# Mutating a minibinder against PilT

A glycine lies in the middle of this site on the twitching motility protein PilT from Bacillota, leaving a stretch of helix with no side chain to cover it. Our 91-residue minibinder lays its first helix across that spot and its third helix alongside.

Target sequence, possibly a single domain: MIKLIVGNKGSGKTKRLIDMVNDAVKTSKGNVVCVEKGNTLKFDVSHQARLIDIEDYAVSGFEMFYGFFSGLFAGNYDITEVFVDATFKIGGKDFEAFAVMIDRLARLLGENGATMTFTVSCDKSDLPERVHQYII

Starting binder: MSLSRRRRSDLRQLIYMAALAFFAANGYDPNATEEDAERIADEVMKDSEEELRSLLREYRDGGGTPSLVEIFFALMPLIIKVFRRYLKKRQ

Co-folded model of the target and the binder:
Amino acid sequence: MIKLIVGNKGSGKTKRLIDMVNDAVKTSKGNVVCVEKGNTLKFDVSHQARLIDIEDYAVSGFEMFYGFFSGLFAGNYDITEVFVDATFKIGGKDFEAFAVMIDRLARLLGENGATMTFTVSCDKSDLPERVHQYII
Amino acid sequence: MSLSRRRRSDLRQLIYMAALAFFAANGYDPNATEEDAERIADEVMKDSEEELRSLLREYRDGGGTPSLVEIFFALMPLIIKVFRRYLKKRQ
């Protein structure tokens, strides 16, 4: 299942994500992973969640980002929730490439029951309409 | 039939990234697994040559070329086998 938290800078997306991560570690039946850029969430996110700083990897663009998530899920079937902050800082500001990655991740996740939640810094109208179904 | 030099490099990099993430899911820092991830990428590229050739032929017969992610997804069973073998070596 894919979820998108969409809004412009200052709309509270990261705070909403942090609250969801900290709730997920209490309620999830499996492992919770939070992916960010720059290790900025370390003091706000529960230690029960695994925090990954994407800067420790050579990720460039949304195709590589898809490869990263594919490897992550292949490595641990107990991962039930993945949260991704600052998505466009990591993958670049290419709305169509983002939508393609989301479509592919939705297929990957559809059989495993895992959930991915992304913060996306833009107006809803900037996103291809086919991903609007995932906006929460 | 074969991928262009650029597309082979991009596919290799995608497998490398997935290997680092695979190890991360098992508790390893990327700095500790880079050498294994390089070896995995090389091994998958070598071991996938015939499957890749067959996939490219199917797409060309259908009038197209597979995207990098479609190729990666088609190779996933081989990729996972190699990933697991390298993980077992590390225990």
């Amino acid at each position: 299942m894919i979820k998108l938290i969409v809004g412009n800078k200052g709309s509270g997306k990261t705070k909403r994500l942090i609250d969801m991560v900290n709730d997920a570690v209490k309620t999830s039946k499996g492992n919770v992973v939070c992916v960010e850029k720059g290790n900025t969430l370390k003091f706000d996110v529960s230690h029960q969640a695994r925090l990954i700083d994407i800067e420790d990897y050579a990720v460039s663009g949304f195709e590589m980002f898809y490869g990263f998530f594919s490897g992550l899920f292949a490595g641990n079937y107990d991962i039930t929730e993945v949260f991704v902050d600052a998505t466009f800082k990591i993958g670049g500001k290419d709305f169509e490439a983002f939508a393609v990655m989301i479509d592919r991740l939705a297929r990957l996740l559809g059989e495993n029951g895992a959930t991915m939640t992304f913060t996306v810094s833009c107006d809803k109208s900037d996103l291809p309409e086919r991903v609007h179904q995932y906006i929460i | 039939m074969s991928l262009s030099r650029r597309r082979r490099s991009d596919l290799r990099q995608l497998i490398y990234m997935a290997a680092l993430a695979f190890f991360a899911a098992n508790g390893y820092d990327p700095n500790a697994t880079e050498e294994d991830a390089e070896r995995i990428a090389d091994e998958v590229m070598k071991d996938s040559e015939e499957e890749l050739r067959s996939l490219l032929r199917e797409y060309r017969d259908g009038g197209g070329t597979p995207s990098l992610v479609e190729i990666f997804f088609a190779l996933m069973p081989l990729i996972i086998k190699v990933f697991r073998r390298y993980l077992k070596k590390r225990q």

The glycine is target G71, and the site extends from Y57 and R50 on one side to Y66 and R104 on the other. All structures and binding outcomes here come from a structure prediction model, and none is measured in an assay. At each step, a script mutates the best design so far, the incumbent.

## Step 1: G27Y/F73W

Problem: What do larger aromatics do in the binder's loop and helix 3?

Solution: G27Y/F73W is predicted to weaken binding greatly and is dropped. The original residues only graze target R50 and Y66, respectively. The mutant cannot be placed reliably, and neither mutation can be singled out.

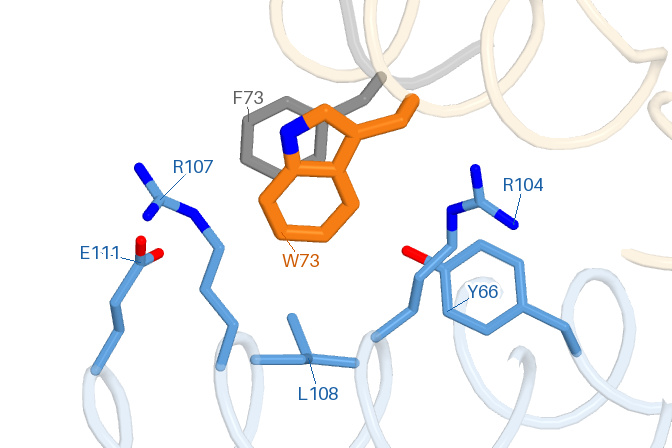
F73W near target Y66, R104 and E111, with the old side chain gray, the new one orange and target residues blue. In every panel, a dashed line is a polar contact in that particular model; some don't hold up in repeat predictions, and the text doesn't count them.

## Step 2: G27E/V69F

Problem: What about an acid in that loop and a ring in helix 3?

Solution: Predicted affinity is far lower with G27E/V69F, so the incumbent stays. Binder V69 rests against target E63, Y66 and R104. A rigid ring may crowd them, or the loop may need its glycine, but there is no dependable mutant complex to consult.

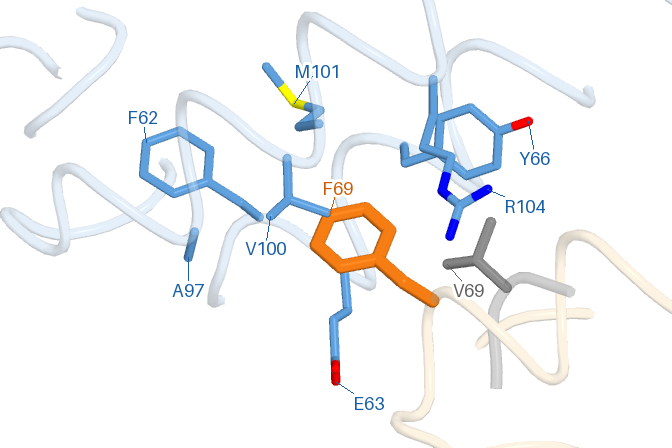
V69F among target E63, Y66 and R104.

## Step 3: A21L/F22L

Problem: How do neighboring leucines fare in helix 1?

Solution: A21L/F22L is predicted to be very harmful and is discarded. Binder A21 nestles against target F68, G71 and L72, while F22 covers target G71, A74 and G75. The mutant's placement is uncertain. This shallow surface may suit a methyl group and a flat ring better than branched chains.

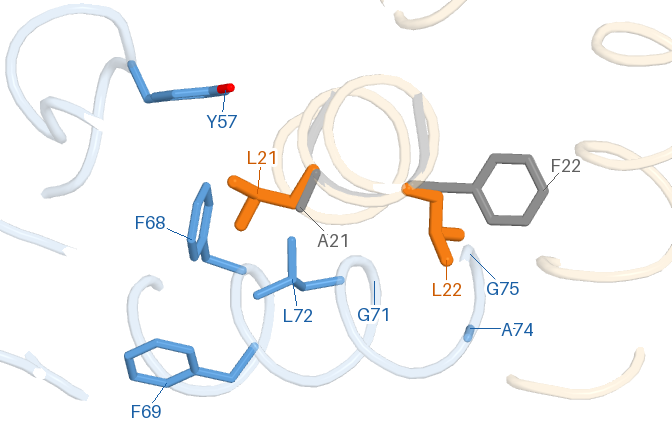
A21L/F22L laid onto the earlier design's pose, by target F68, G71, L72 and G75.

## Step 4: A25L

Problem: What does leucine do a turn farther along helix 1?

Solution: A25L is predicted to weaken binding sharply and is rejected. Binder A25 touches target L72 and G75, and its backbone hydrogen-bonds to target N76. No convincing complex emerges with leucine, whose bulk probably prevents so close an approach.

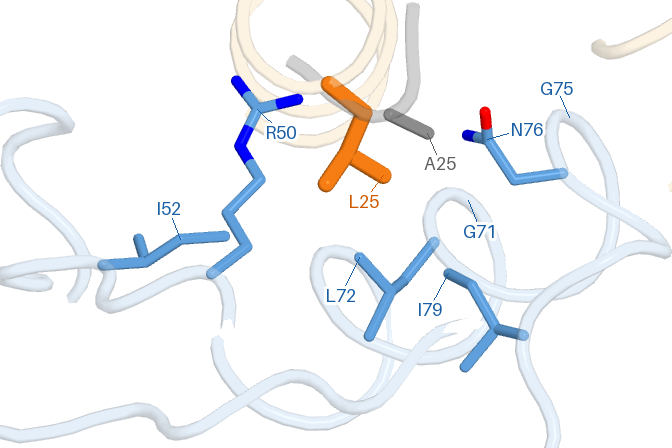
A25L beside target L72, G75 and N76.

## Step 5: A18K/P30L

Problem: What follows from lysine in helix 1 and leucine in helix 2?

Solution: A18K/P30L has much lower predicted affinity and is set aside. Binder A18 skims target G67 and G71, and P30 leans on target D56 and Y57. With no trustworthy placement, a buried charge and the loss of proline's rigidity both remain plausible causes.

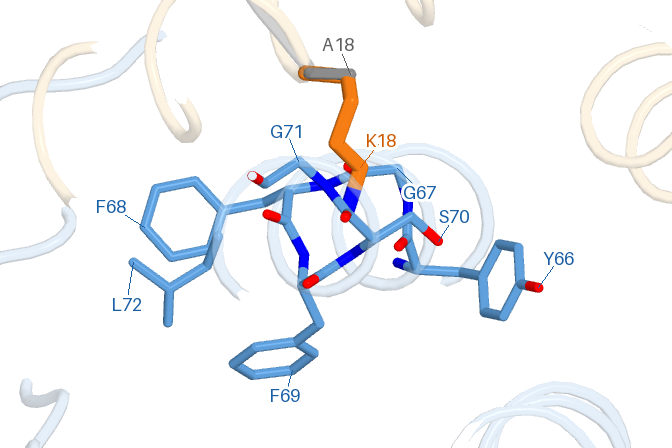
A18K laid onto the earlier design's pose, near target G67 and G71.

## Step 6: L14V

Problem: What happens when a helix 1 leucine shrinks to valine?

Solution: L14V is predicted to strengthen binding and joins the incumbent. Leucine touches target M64 and G67, whereas valine touches E63 and M64, and binder A18 now settles against target G67. The shorter side chain may let the helices sit closer.

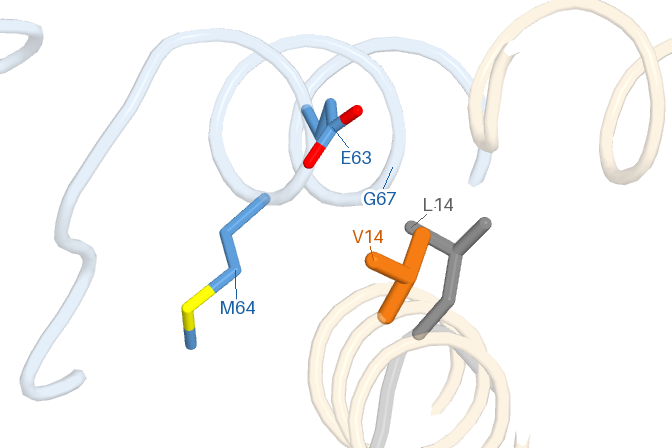
L14V with target E63, M64 and G67.

## Step 7: M17Q

Problem: How does a polar amide compare with methionine in helix 1?

Solution: M17Q is predicted to be very harmful here, leaving the incumbent in place. Methionine lies against target Y57, V59 and F68, and the mutant finds no reliable position. Lost hydrophobic contact may be costly in this particular background.

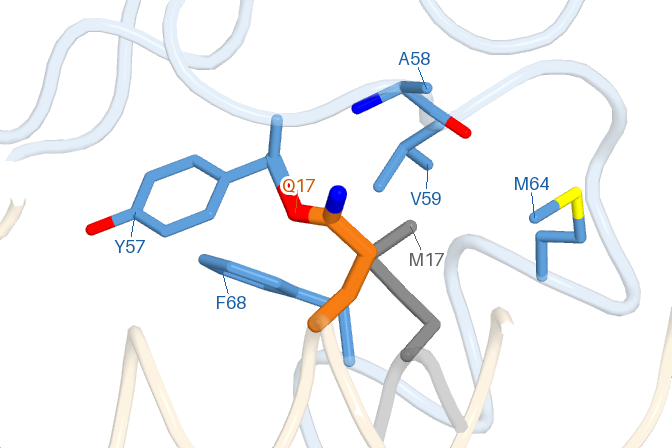
M17Q near target Y57, V59 and F68.

## Step 8: I80K

Problem: What does a positive charge do late in helix 3?

Solution: Predicted affinity is higher with I80K, which is carried forward. Both side chains touch target A74, and binder E70 gains contact with target R104. Lysine's carbon stem may stand in for isoleucine while its charged tip reaches water.

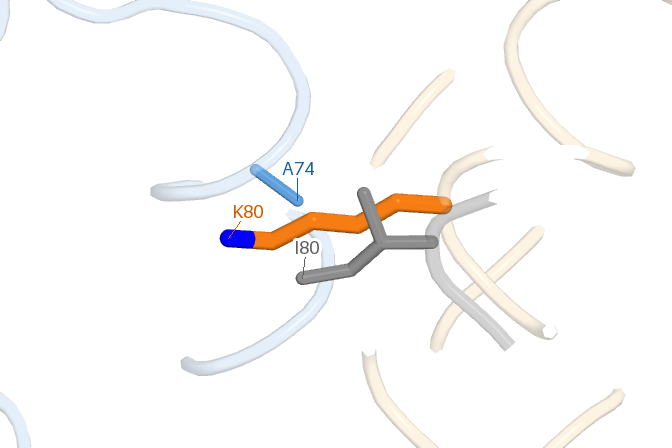
I80K beside target A74.

## Step 9: G27Y

Problem: What does the loop tyrosine do without F73W?

Solution: G27Y is predicted to weaken binding severely and is dropped. Glycine's faint contact with target R50 does not explain this, and the mutant cannot be positioned with confidence. The loop may need a backbone shape that glycine adopts most easily.

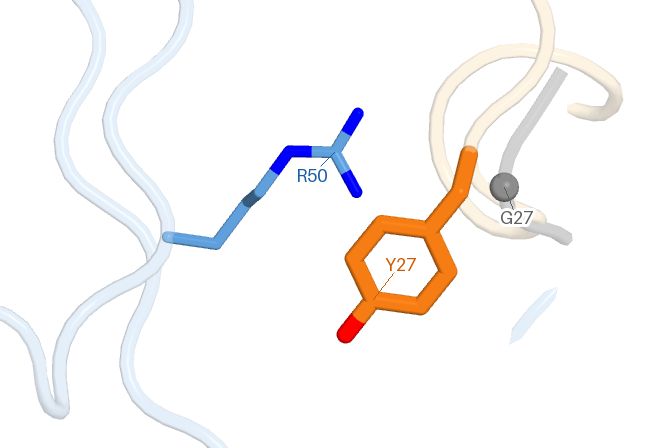
G27Y near target R50.

## Step 10: M17Q/F73D

Problem: How does the helix 1 glutamine fare alongside an aspartate in helix 3?

Solution: M17Q/F73D is predicted to be helpful, and both mutations join L14V and I80K. Binder F73 only brushes target Y66 and E111, but D73 presses against Y66, hydrogen-bonds to it and forms a salt bridge with target R104. Binder Q17 keeps methionine's contacts with target A58 and V59 while losing Y57, M64 and F68. Elsewhere, binder Q13 gains target M64, while binder E70 and M76 lose their packing against target R104 and S70, respectively.

The new polar bonds plausibly compensate for losing methionine. However, F73D is never tried alone, and I80K has also arrived since step 7.

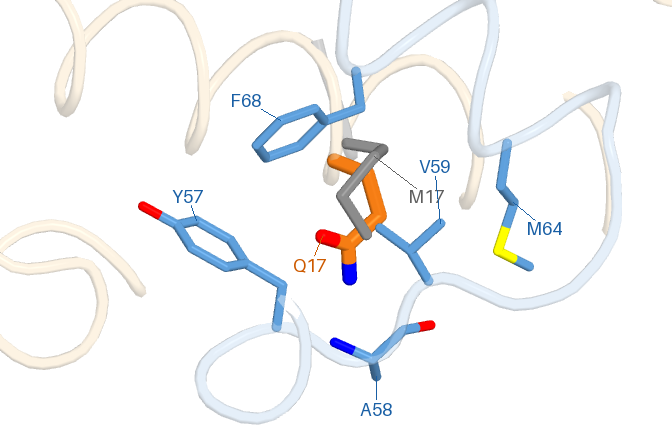
M17Q among target Y57, A58, V59 and M64.

## Step 11: V69M

Problem: What does a longer, flexible side chain do early in helix 3?

Solution: V69M leaves predicted affinity about the same and is not adopted. Methionine keeps valine's contacts with target E63, Y66 and R104 and adds F62, V100 and M101. The cost of ordering a flexible chain may offset the extra burial.

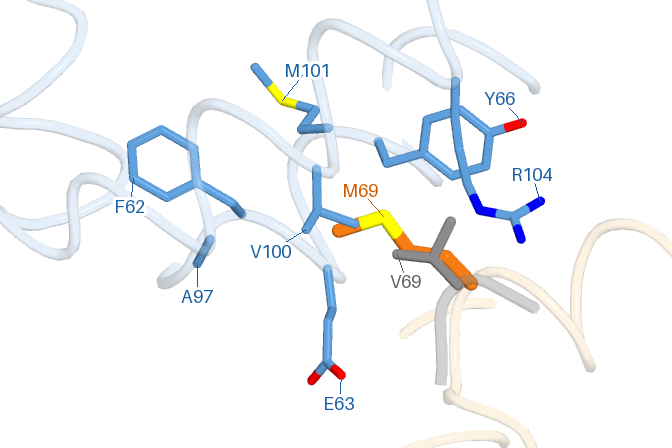
V69M with target F62, Y66, V100, M101 and R104.

## Step 12: Y28V

Problem: What if the binder's loop tyrosine becomes valine?

Solution: Y28V is predicted to weaken binding and is rejected. Neither residue touches the target consistently, so contacts offer no explanation. Tyrosine may help support the binder's own loop.

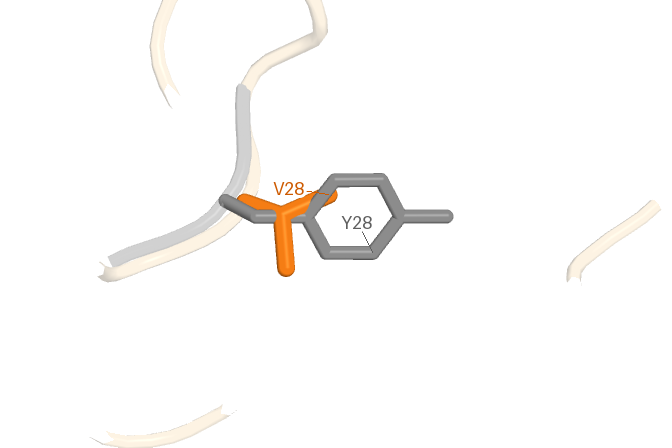
Y28V, with no target residue close enough to draw.

## Step 13: I15V/A24L

Problem: What comes of shrinking one helix 1 residue and enlarging another?

Solution: I15V/A24L is predicted to be harmless but no better, so the incumbent stays. Binder position 15 has no lasting target contact either way. L24 keeps alanine's backbone hydrogen bond to target R50 and adds packing against R50, I52 and Y57, while binder Q17 loses target A58.

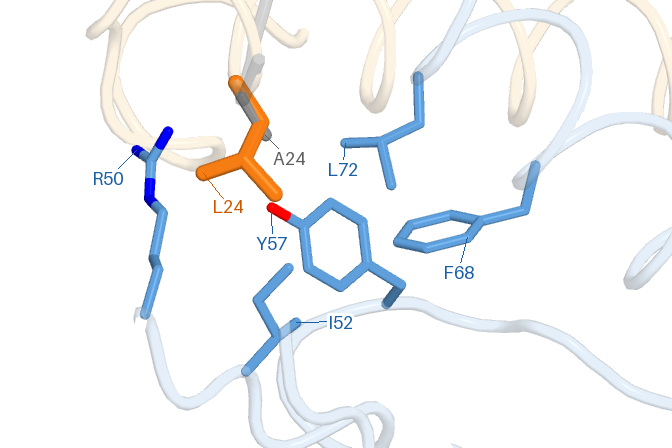
A24L near target R50, I52 and Y57.

## Step 14: M76V

Problem: How does valine compare with methionine midway along helix 3?

Solution: M76V is predicted to be neutral and is not kept. Methionine only grazes target S70 in the incumbent, and valine makes no regular contact, so there is probably little to lose.

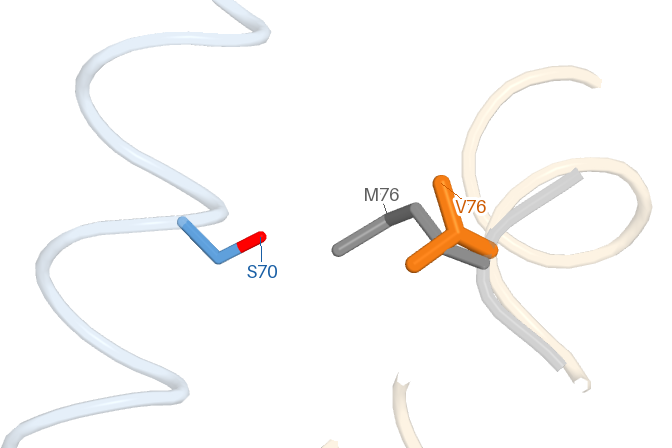
M76V beside target S70.

## Step 15: A21G/A24L

Problem: What if one helix 1 alanine disappears into a glycine while another grows?

Solution: Predicted binding is about level with A21G/A24L, and the incumbent holds. Binder G21 retains only faint contact with target F68, G71 and L72, while L24 reaches target I52, Y57, F68 and L72. The backbones of binder F22 and target G71 gain a hydrogen bond. Gains and losses may balance.

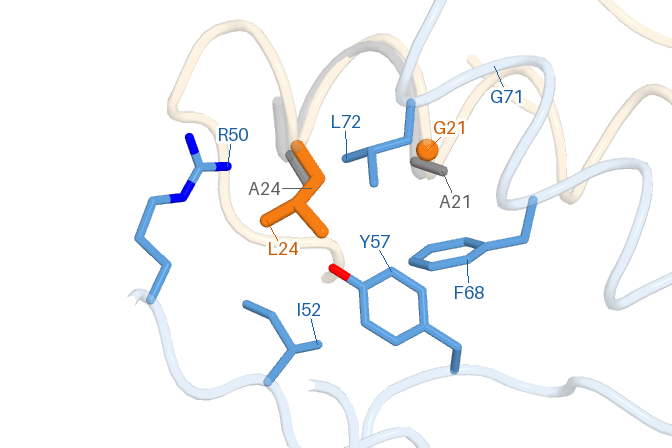
A21G/A24L with target I52, Y57, F68, G71 and L72.

## Step 16: A24L

Problem: What does that leucine do alone?

Solution: A24L makes little predicted difference and is not retained. Leucine again meets target R50, I52 and Y57, preserving the backbone bond to R50. Binder Q17 trades contact with target A58 for a hydrogen bond to the backbone of target Y57. Binder position 24 appears to have room that position 25 lacks.

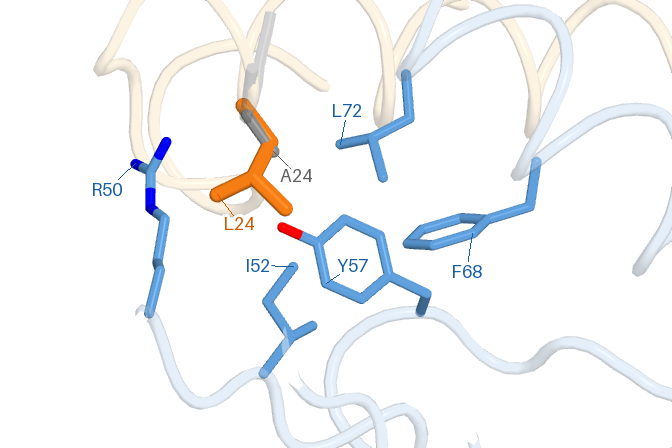
A24L among target R50, I52 and Y57.

## Step 17: A21G

Problem: And the glycine alone?

Solution: A21G is predicted to be harmless, with no gain to displace the incumbent. Contact with target F68, G71 and L72 fades, but binder F22 again forms its backbone bond to target G71. A closer approach may repay the lost methyl group.

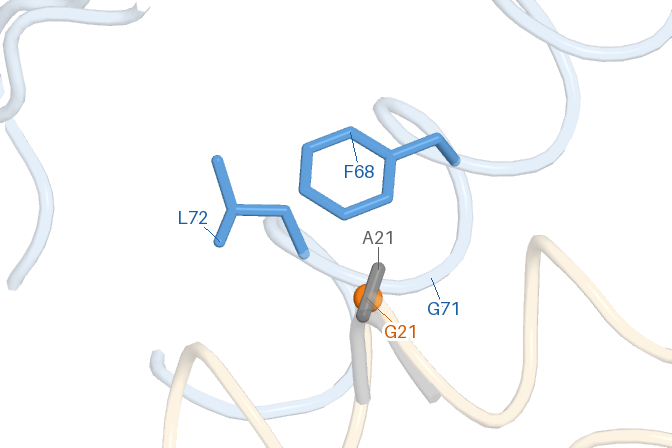
A21G facing target F68, G71 and L72.

## Step 18: A21G/V69M

Problem: How do the helix 1 glycine and helix 3 methionine combine?

Solution: A21G/V69M leaves predicted affinity essentially unchanged, and neither is kept. Binder G21 again only skims the surface around target G71, while M69 adds target V100 and M101. Each behaves much as it does alone.

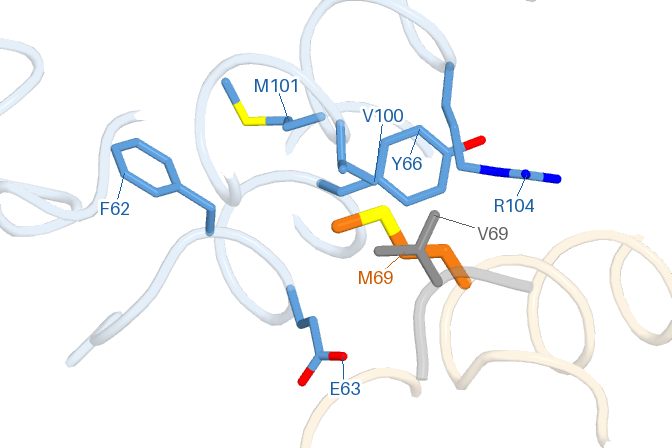
V69M near target Y66, V100, M101 and R104.

## Step 19: L20F/F22I

Problem: What if helix 1 gains a ring at one position and loses one at another?

Solution: L20F/F22I is predicted to be harmful and is discarded. Binder F20 touches target Y57 as leucine does, while I22 keeps target G71 and G75 but loses A74. Among other shifts, binder V14 loses target M64 and binder V69 loses target E63. Poorer coverage at position 22 may contribute, though neither mutation is isolated.

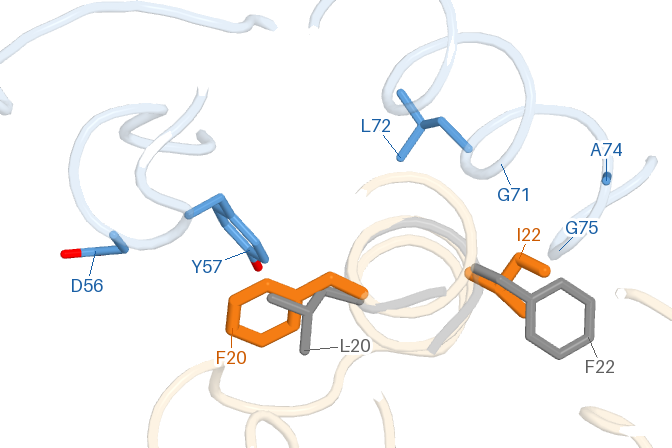
L20F/F22I with target Y57, G71, A74 and G75.

## What PilT wants from a binder

The best design is L14V/M17Q/F73D/I80K, with a confidently modelled interface and far higher predicted affinity than the start.

Final binder: MSLSRRRRSDLRQVIYQAALAFFAANGYDPNATEEDAERIADEVMKDSEEELRSLLREYRDGGGTPSLVEIFDALMPLIKKVFRRYLKKRQ

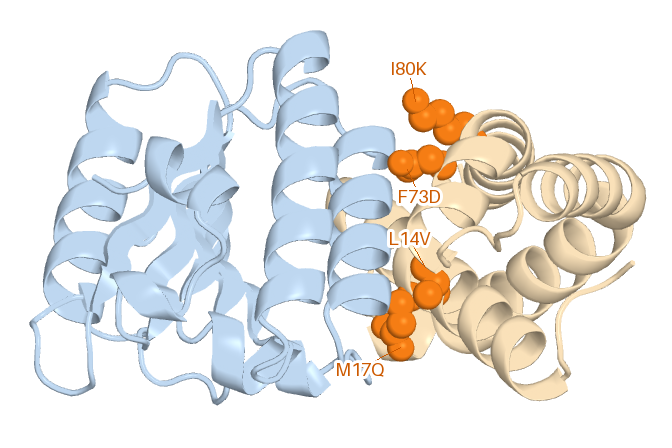
The final complex, with the target pale blue, the binder pale orange and side chains that differ from the start as orange spheres.

The predictions favor a close fit between binder helix 1 and the target's G67, G71 and G75. On the binder, that means valine at 14, alanine or glycine at 21, and alanine at 25. Binder A18, L20, F22 and P30 also seem worth keeping, although each is changed only as part of a pair. Hydrogen bonds from binder positions 24, 25 and 26 to target R50, N76 and G75 line the end of that helix.

On helix 3, the predictions favor lysine at 80 and aspartate at 73, facing target Y66 and R104. The aspartate is tested only with glutamine at 17, and that glutamine is favored only with D73 and K80 present.

The predictions argue against bulk at binder position 25 and against replacing G27 or Y28 in its loop, however little these touch the target. Larger hydrophobic residues fit, with leucine at 24 or methionine at 69, but their extra contacts bring no clear gain in predicted affinity.